# Mutations in a minibinder against a thioredoxin

The target was thiol reductase thioredoxin from Halomonadaceae.

Target sequence: MTIDYTTDEPDRESLRDITGPAVVEFGAPWCPWCQAAQPLIAEAFEGLDDLPYFRIEDGKGRPLGRAFGVKLWPTLIFLRDGEEVARCVRPESAEPLQQALAKIVTSP

Starting binder sequence: QPPFAGYPEEAARFLRVGSGRMAEFRRRGVALVDANPGISSEEAARRANREVFGEDLDENEVDAKMAVIEVELARRRAAQ

Co-folded model of the target and the binder:
Amino acid sequence: MTIDYTTDEPDRESLRDITGPAVVEFGAPWCPWCQAAQPLIAEAFEGLDDLPYFRIEDGKGRPLGRAFGVKLWPTLIFLRDGEEVARCVRPESAEPLQQALAKIVTSP
Amino acid sequence: QPPFAGYPEEAARFLRVGSGRMAEFRRRGVALVDANPGISSEEAARRANREVFGEDLDENEVDAKMAVIEVELARRRAAQ
């Protein structure tokens, strides 16, 4: 299964300009953990087609992954008004993803 | 119309971002494990990376590239 990771990443500051919820996933299309996570992500994000979702290819010298301190793939960063409020590293089920989503799609 | 300008060339750019080289890396990494009993997946990954990409394995990629080798070895064993 080919995962559509973009190498054309947004700046960290561009993400701060997004009002409301957003998610940034870091990984690579060839990463087995990223591949295994895709059906779990699809389950957890069901019905959230309007949620801004950025799938970013990470790697050597990539600044956005460094800005969020990403060390392992996949890492999902859950943003509210451009600021991180949760993250999931190598999710093994949909549950931790759903819990993190609840923190950004729930009005404060 | 498609959202990407220069579409065949842009698609080829995405495919060039390591996809073909990663298949070579996987094949070489597995071959190193098969040929060298006791070699670690990390050492196999480091050797395969040097052979296929011409560079030392980046520390941000070690875990994922080891996993590429380990998952393929496990898949082949399950298919036996």

All structures and binding effects described here were computed rather than measured.

## A64F/V68W

The first mutant, A64F/V68W, was expected to be a much weaker binder than the starting sequence. In the binder's fourth helix, A64 had rested against target W30, C31 and W73, and V68 against target W30 and P32. The mutant could not be placed reliably, perhaps because there was no room for one or both aromatic rings.

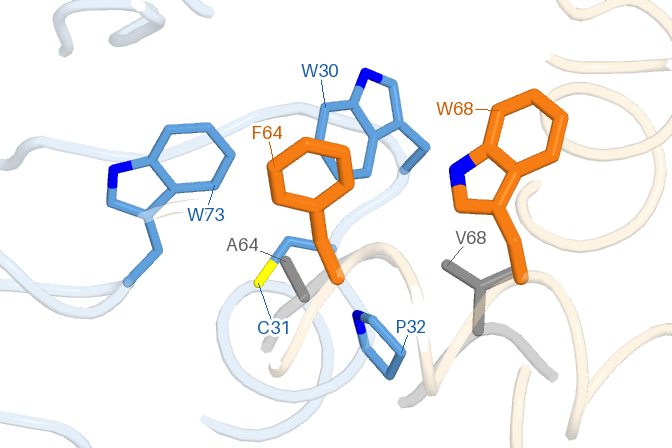
A64F/V68W with target W30, C31, P32 and W73; old side chains are gray, new ones orange and target residues blue. The close-ups each come from a single predicted structure, whose polar contacts are dashed; only those that persist from model to model count as bonds in the text.

## K65L

K65L was computed to be unfavorable relative to the parent sequence, still the starting design. Binder K65, also in helix 4, had lain against target W30, and with leucine the binding mode became uncertain. Lysine's long, flexible chain may have suited the tryptophan ring better than a branched one.

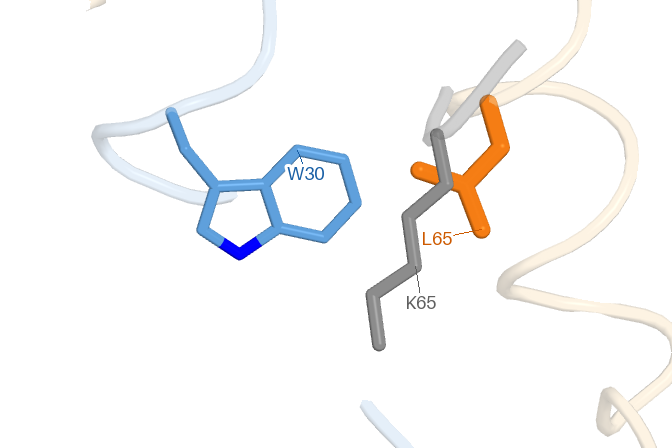
K65L beside target W30.

## E61K/D63F

E61K/D63F was predicted to diminish binding sharply. Binder loop residue E61 had touched target W73, while D63 in helix 4 had met target L72 and formed a salt bridge with target R90. No dependable complex emerged. Phenylalanine could not keep that bridge, but the charge reversal at 61 may also have mattered.

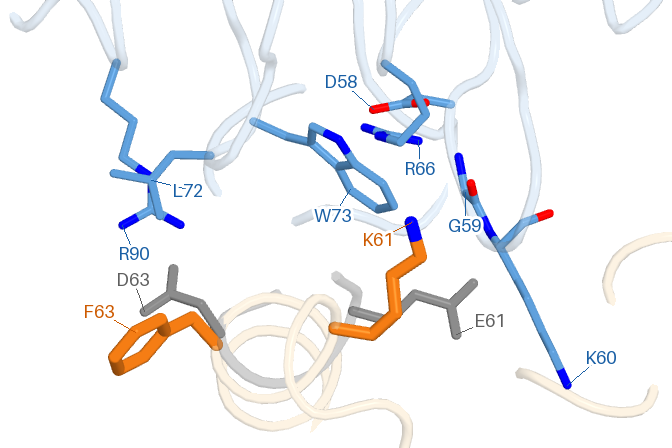
E61K/D63F overlaid on the parent pose, near target K60, L72, W73 and R90.

## A31S/E61D

The mutant A31S/E61D scored far below the parent sequence. Binder A31, in helix 2, had made no steady target contact, whereas E61 had reached target W73. Aspartate may have been too short, or serine may have destabilized the helix; without a trustworthy pose, the cause stayed open.

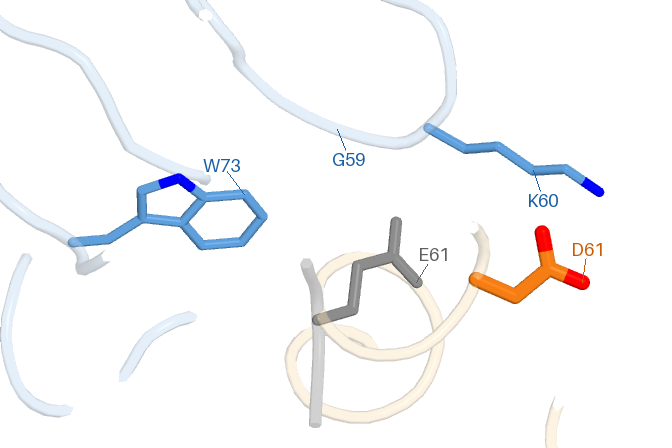
E61D overlaid on the parent pose, near target G59, K60 and W73.

## D58E/D63I

D58E/D63I was predicted to be harmful. Binder loop residue D58 had leaned on target K60, and glutamate preserved its charge. Isoleucine, however, removed the carboxylate that had paired with target R90. That was a plausible cost, though the mutant's placement was uncertain and neither mutation was tested alone.

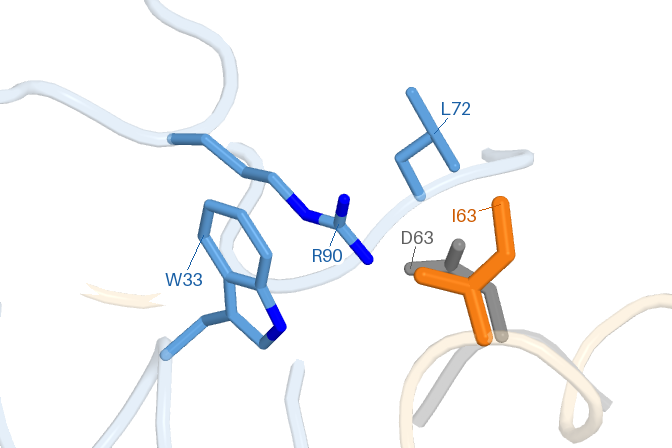
D63I with target W33, L72 and R90.

## K65I

On its own, K65I was computed to be strongly unfavorable. It replaced the lysine lying against target W30 and left no convincing pose. Leucine and isoleucine had now both fallen short, suggesting that hydrophobicity alone did not satisfy this site.

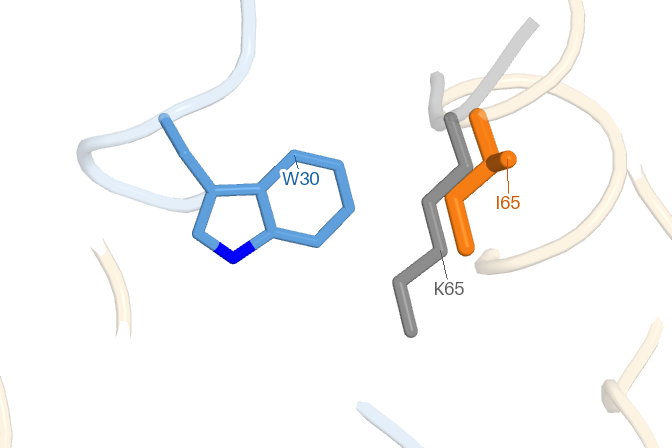
K65I beside target W30.

## F14E/K65I

F14E/K65I was expected to be a much weaker binder than the parent sequence. Binder F14, in helix 1, had no persistent target contact at this stage, and the mutant's interface was unresolved. Because K65I alone carried a large predicted penalty, little could be learned about the glutamate.

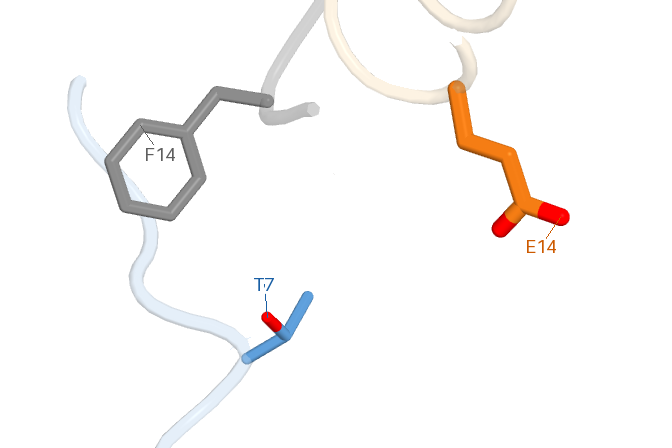
F14E overlaid on the parent pose, with target T7.

## E61D/V71F

For E61D/V71F, the prediction was greatly diminished binding. Binder V71 in helix 4 had sat against target P32, and E61 against target W73. A bulkier residue might have crowded the proline, or a shorter acid missed the tryptophan, but the model was too uncertain to say.

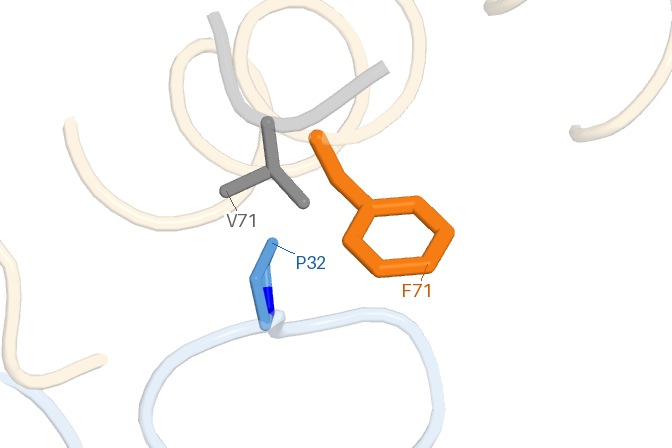
V71F overlaid on the parent pose, beside target P32.

## G18L

G18L was predicted to boost binding. This binder loop glycine had made no steady contact, whereas leucine reached target W30, and binder F14 gained a contact with target Q35. The added side chain probably helped bury the tryptophan's nonpolar surface. This mutant became the parent sequence.

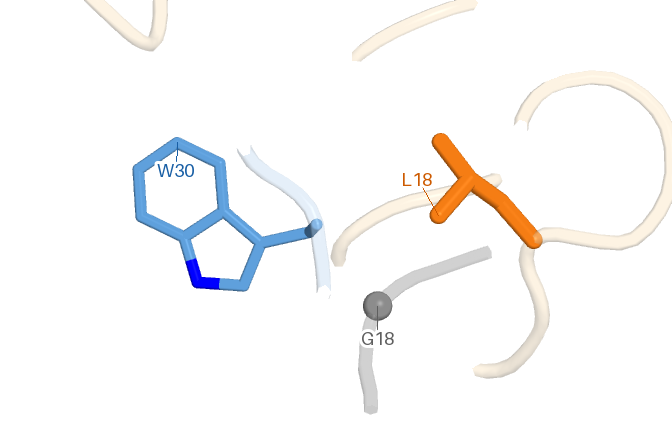
G18L beside target W30, with the old binder overlaid on the new pose.

## R21P/N60D

R21P/N60D scored above the new parent sequence. Binder N60 had only grazed target R66, V70, K71 and W73, but aspartate in this loop formed a salt bridge with R66. Binder D58 also gained a hydrogen bond to the backbone of target K60. Position 21, in helix 2, made no steady contact before or after. Charge pairing seemed the likelier explanation, although proline could have influenced the fold. Both mutations were carried forward.

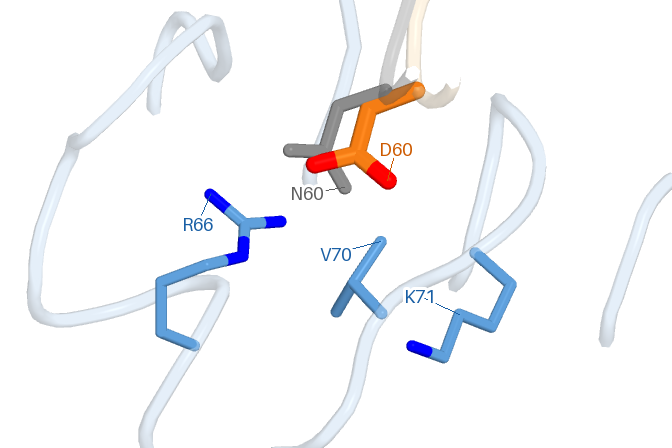
N60D with target R66, V70 and K71.

## D60N/A64N

D60N/A64N was computed to be unfavorable. Binder N64 kept alanine's contacts with target W30 and W73, lost target C31, and hydrogen-bonded to target R90 and the W73 backbone. Meanwhile, the salt bridge to target R66 disappeared, as did binder D58's hydrogen bond and a contact between binder E61 and target W30. The new hydrogen bonds apparently did not repay those losses.

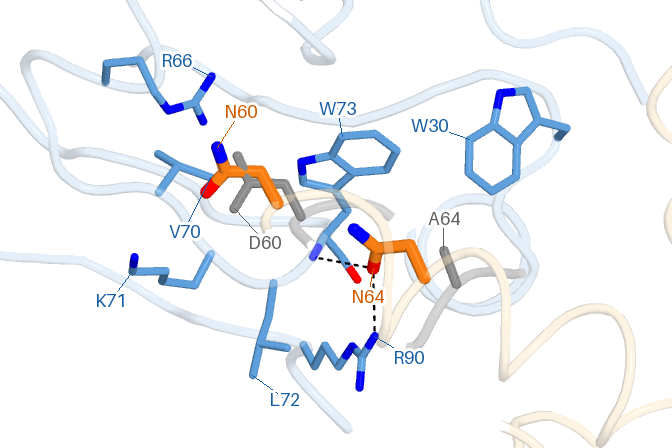
D60N/A64N with target W30, R66, W73 and R90.

## E61H/V68A

E61H/V68A was predicted to be very harmful. In the parent sequence, E61 had touched target W30 and W73, and V68 had spanned target W30 and P32. No reliable arrangement was found for the mutant. Trimming valine may have left a hydrophobic gap, though that effect was not isolated.

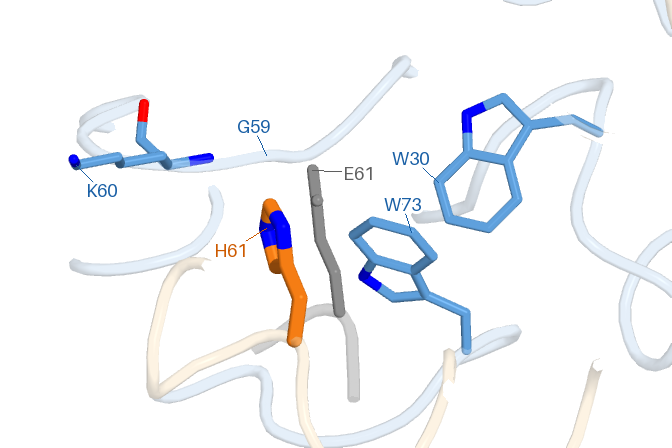
E61H overlaid on the parent pose, near target W30, K60 and W73.

## P2L/E61H

P2L/E61H was expected to be a stronger binder, and it became the parent sequence. Binder H61 kept the contact with target W73 but not W30. Loop position 2 had no steady contact as either residue, yet neighboring Q1 gained a backbone hydrogen bond to target W33.

Against that, binder D58 lost its hydrogen bond, D60 its bridge to target R66, and D63 its contact with target L72. The contacts did not readily explain the net gain. Still, histidine was tolerated here, which cast suspicion on V68A in the previous mutant.

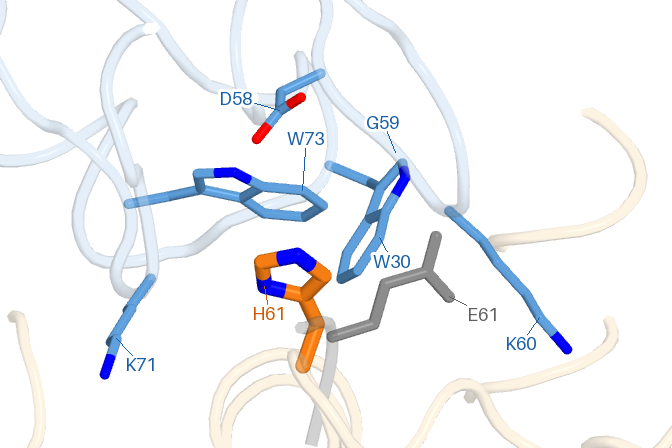
E61H with target W30, K60, K71 and W73.

## F4D

F4D scored far below the parent sequence. Binder F4, in the N-terminal loop, had nestled against target P32, Q35 and A36. With aspartate, the binder had no well-defined placement. A small, charged side chain was presumably a poor cover for that stretch of target helix.

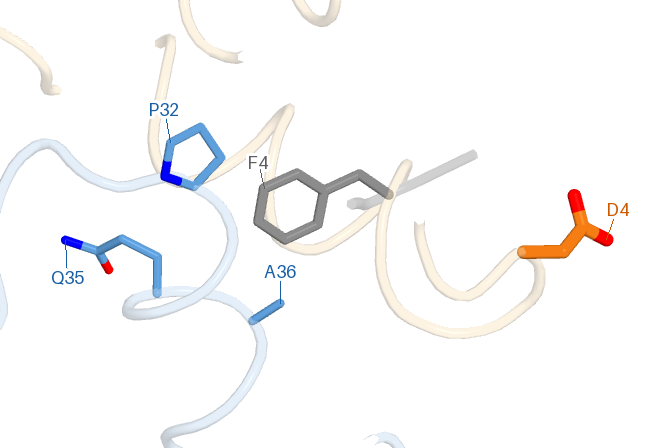
F4D overlaid on the parent pose, near target P32, Q35 and A36.

## H61E/K65L

H61E/K65L was predicted to diminish binding severely. Yet binder E61 touched target W30 and W73, L65 still met target W30, and A64 gained a contact with target C31. These contacts did not account for the drop, although its direction agreed with the earlier result for K65L alone.

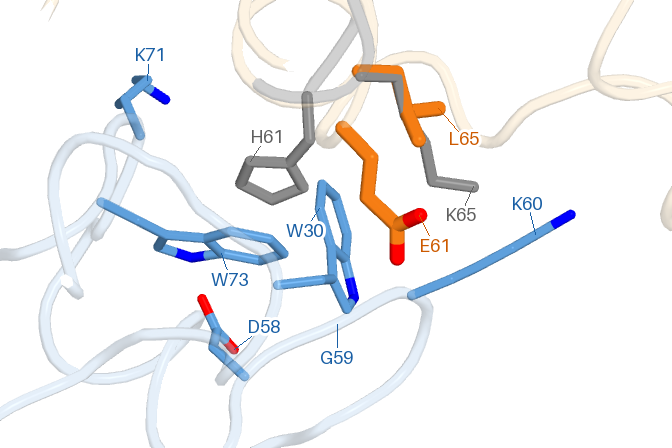
H61E/K65L with target W30, K60 and W73.

## L18I/A67E

The pair L18I/A67E was computed to be highly unfavorable. Binder L18 had contacted target W30, and A67 in helix 4 had fitted against target P32 and W33. The mutant's contacts could not be assigned with confidence. Glutamate may have brought unwanted bulk and charge to a nonpolar spot, and isoleucine's different branching may have contributed.

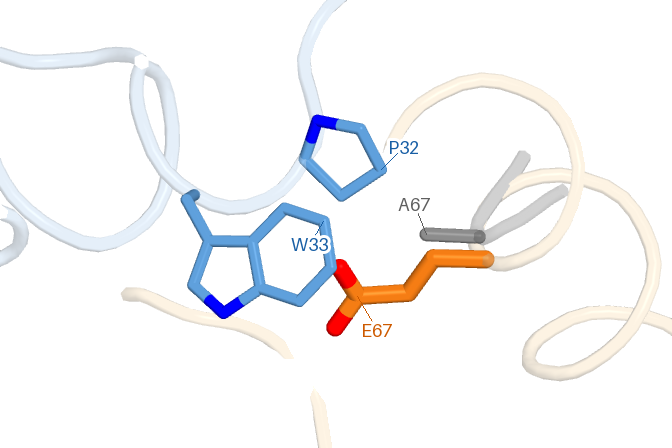
A67E overlaid on the parent pose, beside target P32 and W33.

## V17R

With V17R, the design was expected to be a weaker binder. Binder V17 in helix 1 had touched target T2; arginine instead lay against target M1 and hydrogen-bonded to its backbone. Binder Q1 lost its bond to target W33. A hold on the target's possibly mobile terminus seemed a poor exchange.

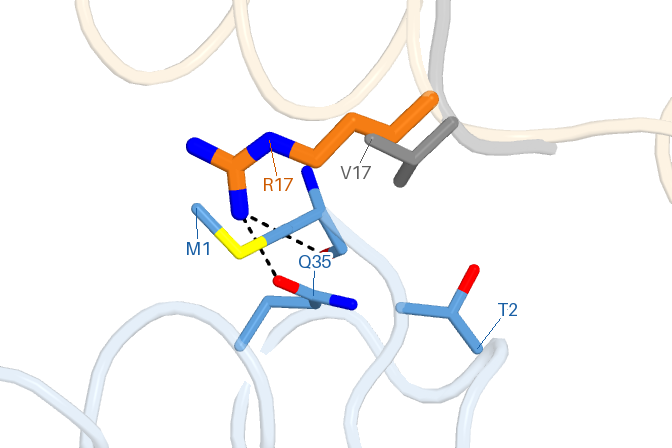
V17R with target M1, T2 and Q35.

## A67Y

A67Y was predicted to be very harmful. Tyrosine still met target P32 and W33, while binder D60 gained a contact with target K71, and binder A64 with target W33. However, binder V68 lost target W30 and P32, and V71 also lost P32. The large ring probably propped that part of helix 4 away from the target.

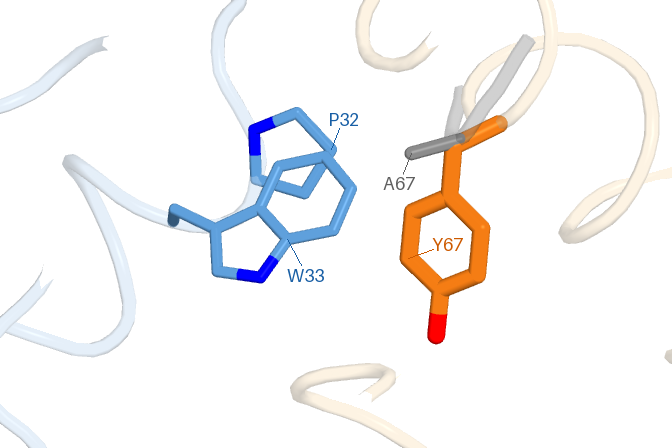
A67Y beside target P32 and W33.

## P2L/G18L/R21P/N60D/E61H

The best design overall carried P2L/G18L/R21P/N60D/E61H and was expected to be a much stronger binder than the start.

Final binder sequence: QLPFAGYPEEAARFLRVLSGPMAEFRRRGVALVDANPGISSEEAARRANREVFGEDLDEDHVDAKMAVIEVELARRRAAQ

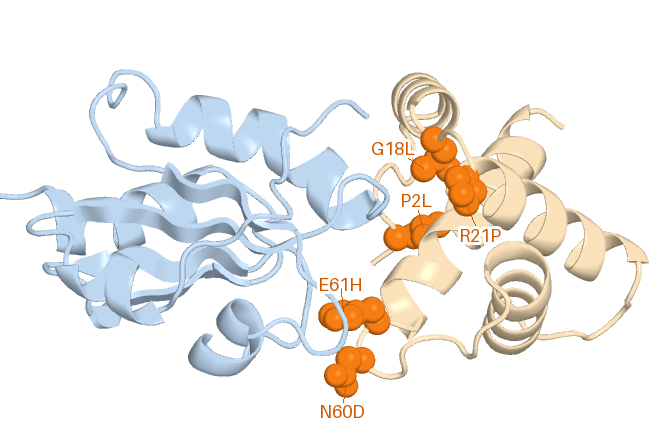
The final complex, with the target pale blue, the binder pale orange and side chains that differ from the start as orange spheres.

The predictions favored close, largely nonpolar packing around target W30, P32 and W33. Binder helix 4 supplied small alanines at 64 and 67, valines at 68 and 71, and lysine at 65. Binder L18, supported by a single mutation, joined F14 and M22 around target W30, while aromatic F4 covered target P32, Q35 and A36.

Around that core, the favored design kept binder D63 paired with target R90, D58 against target K60, and H61 against target W73. These preferences were less certain, as were those for binder L2, P21 and D60, because each position changed only alongside another.

The predictions argued against bulk at binder position 67, leucine or isoleucine at 65, aspartate at 4 and arginine at 17. More tentatively, they discouraged enlarging 64 or 71, resizing 68, or removing the acid at 63.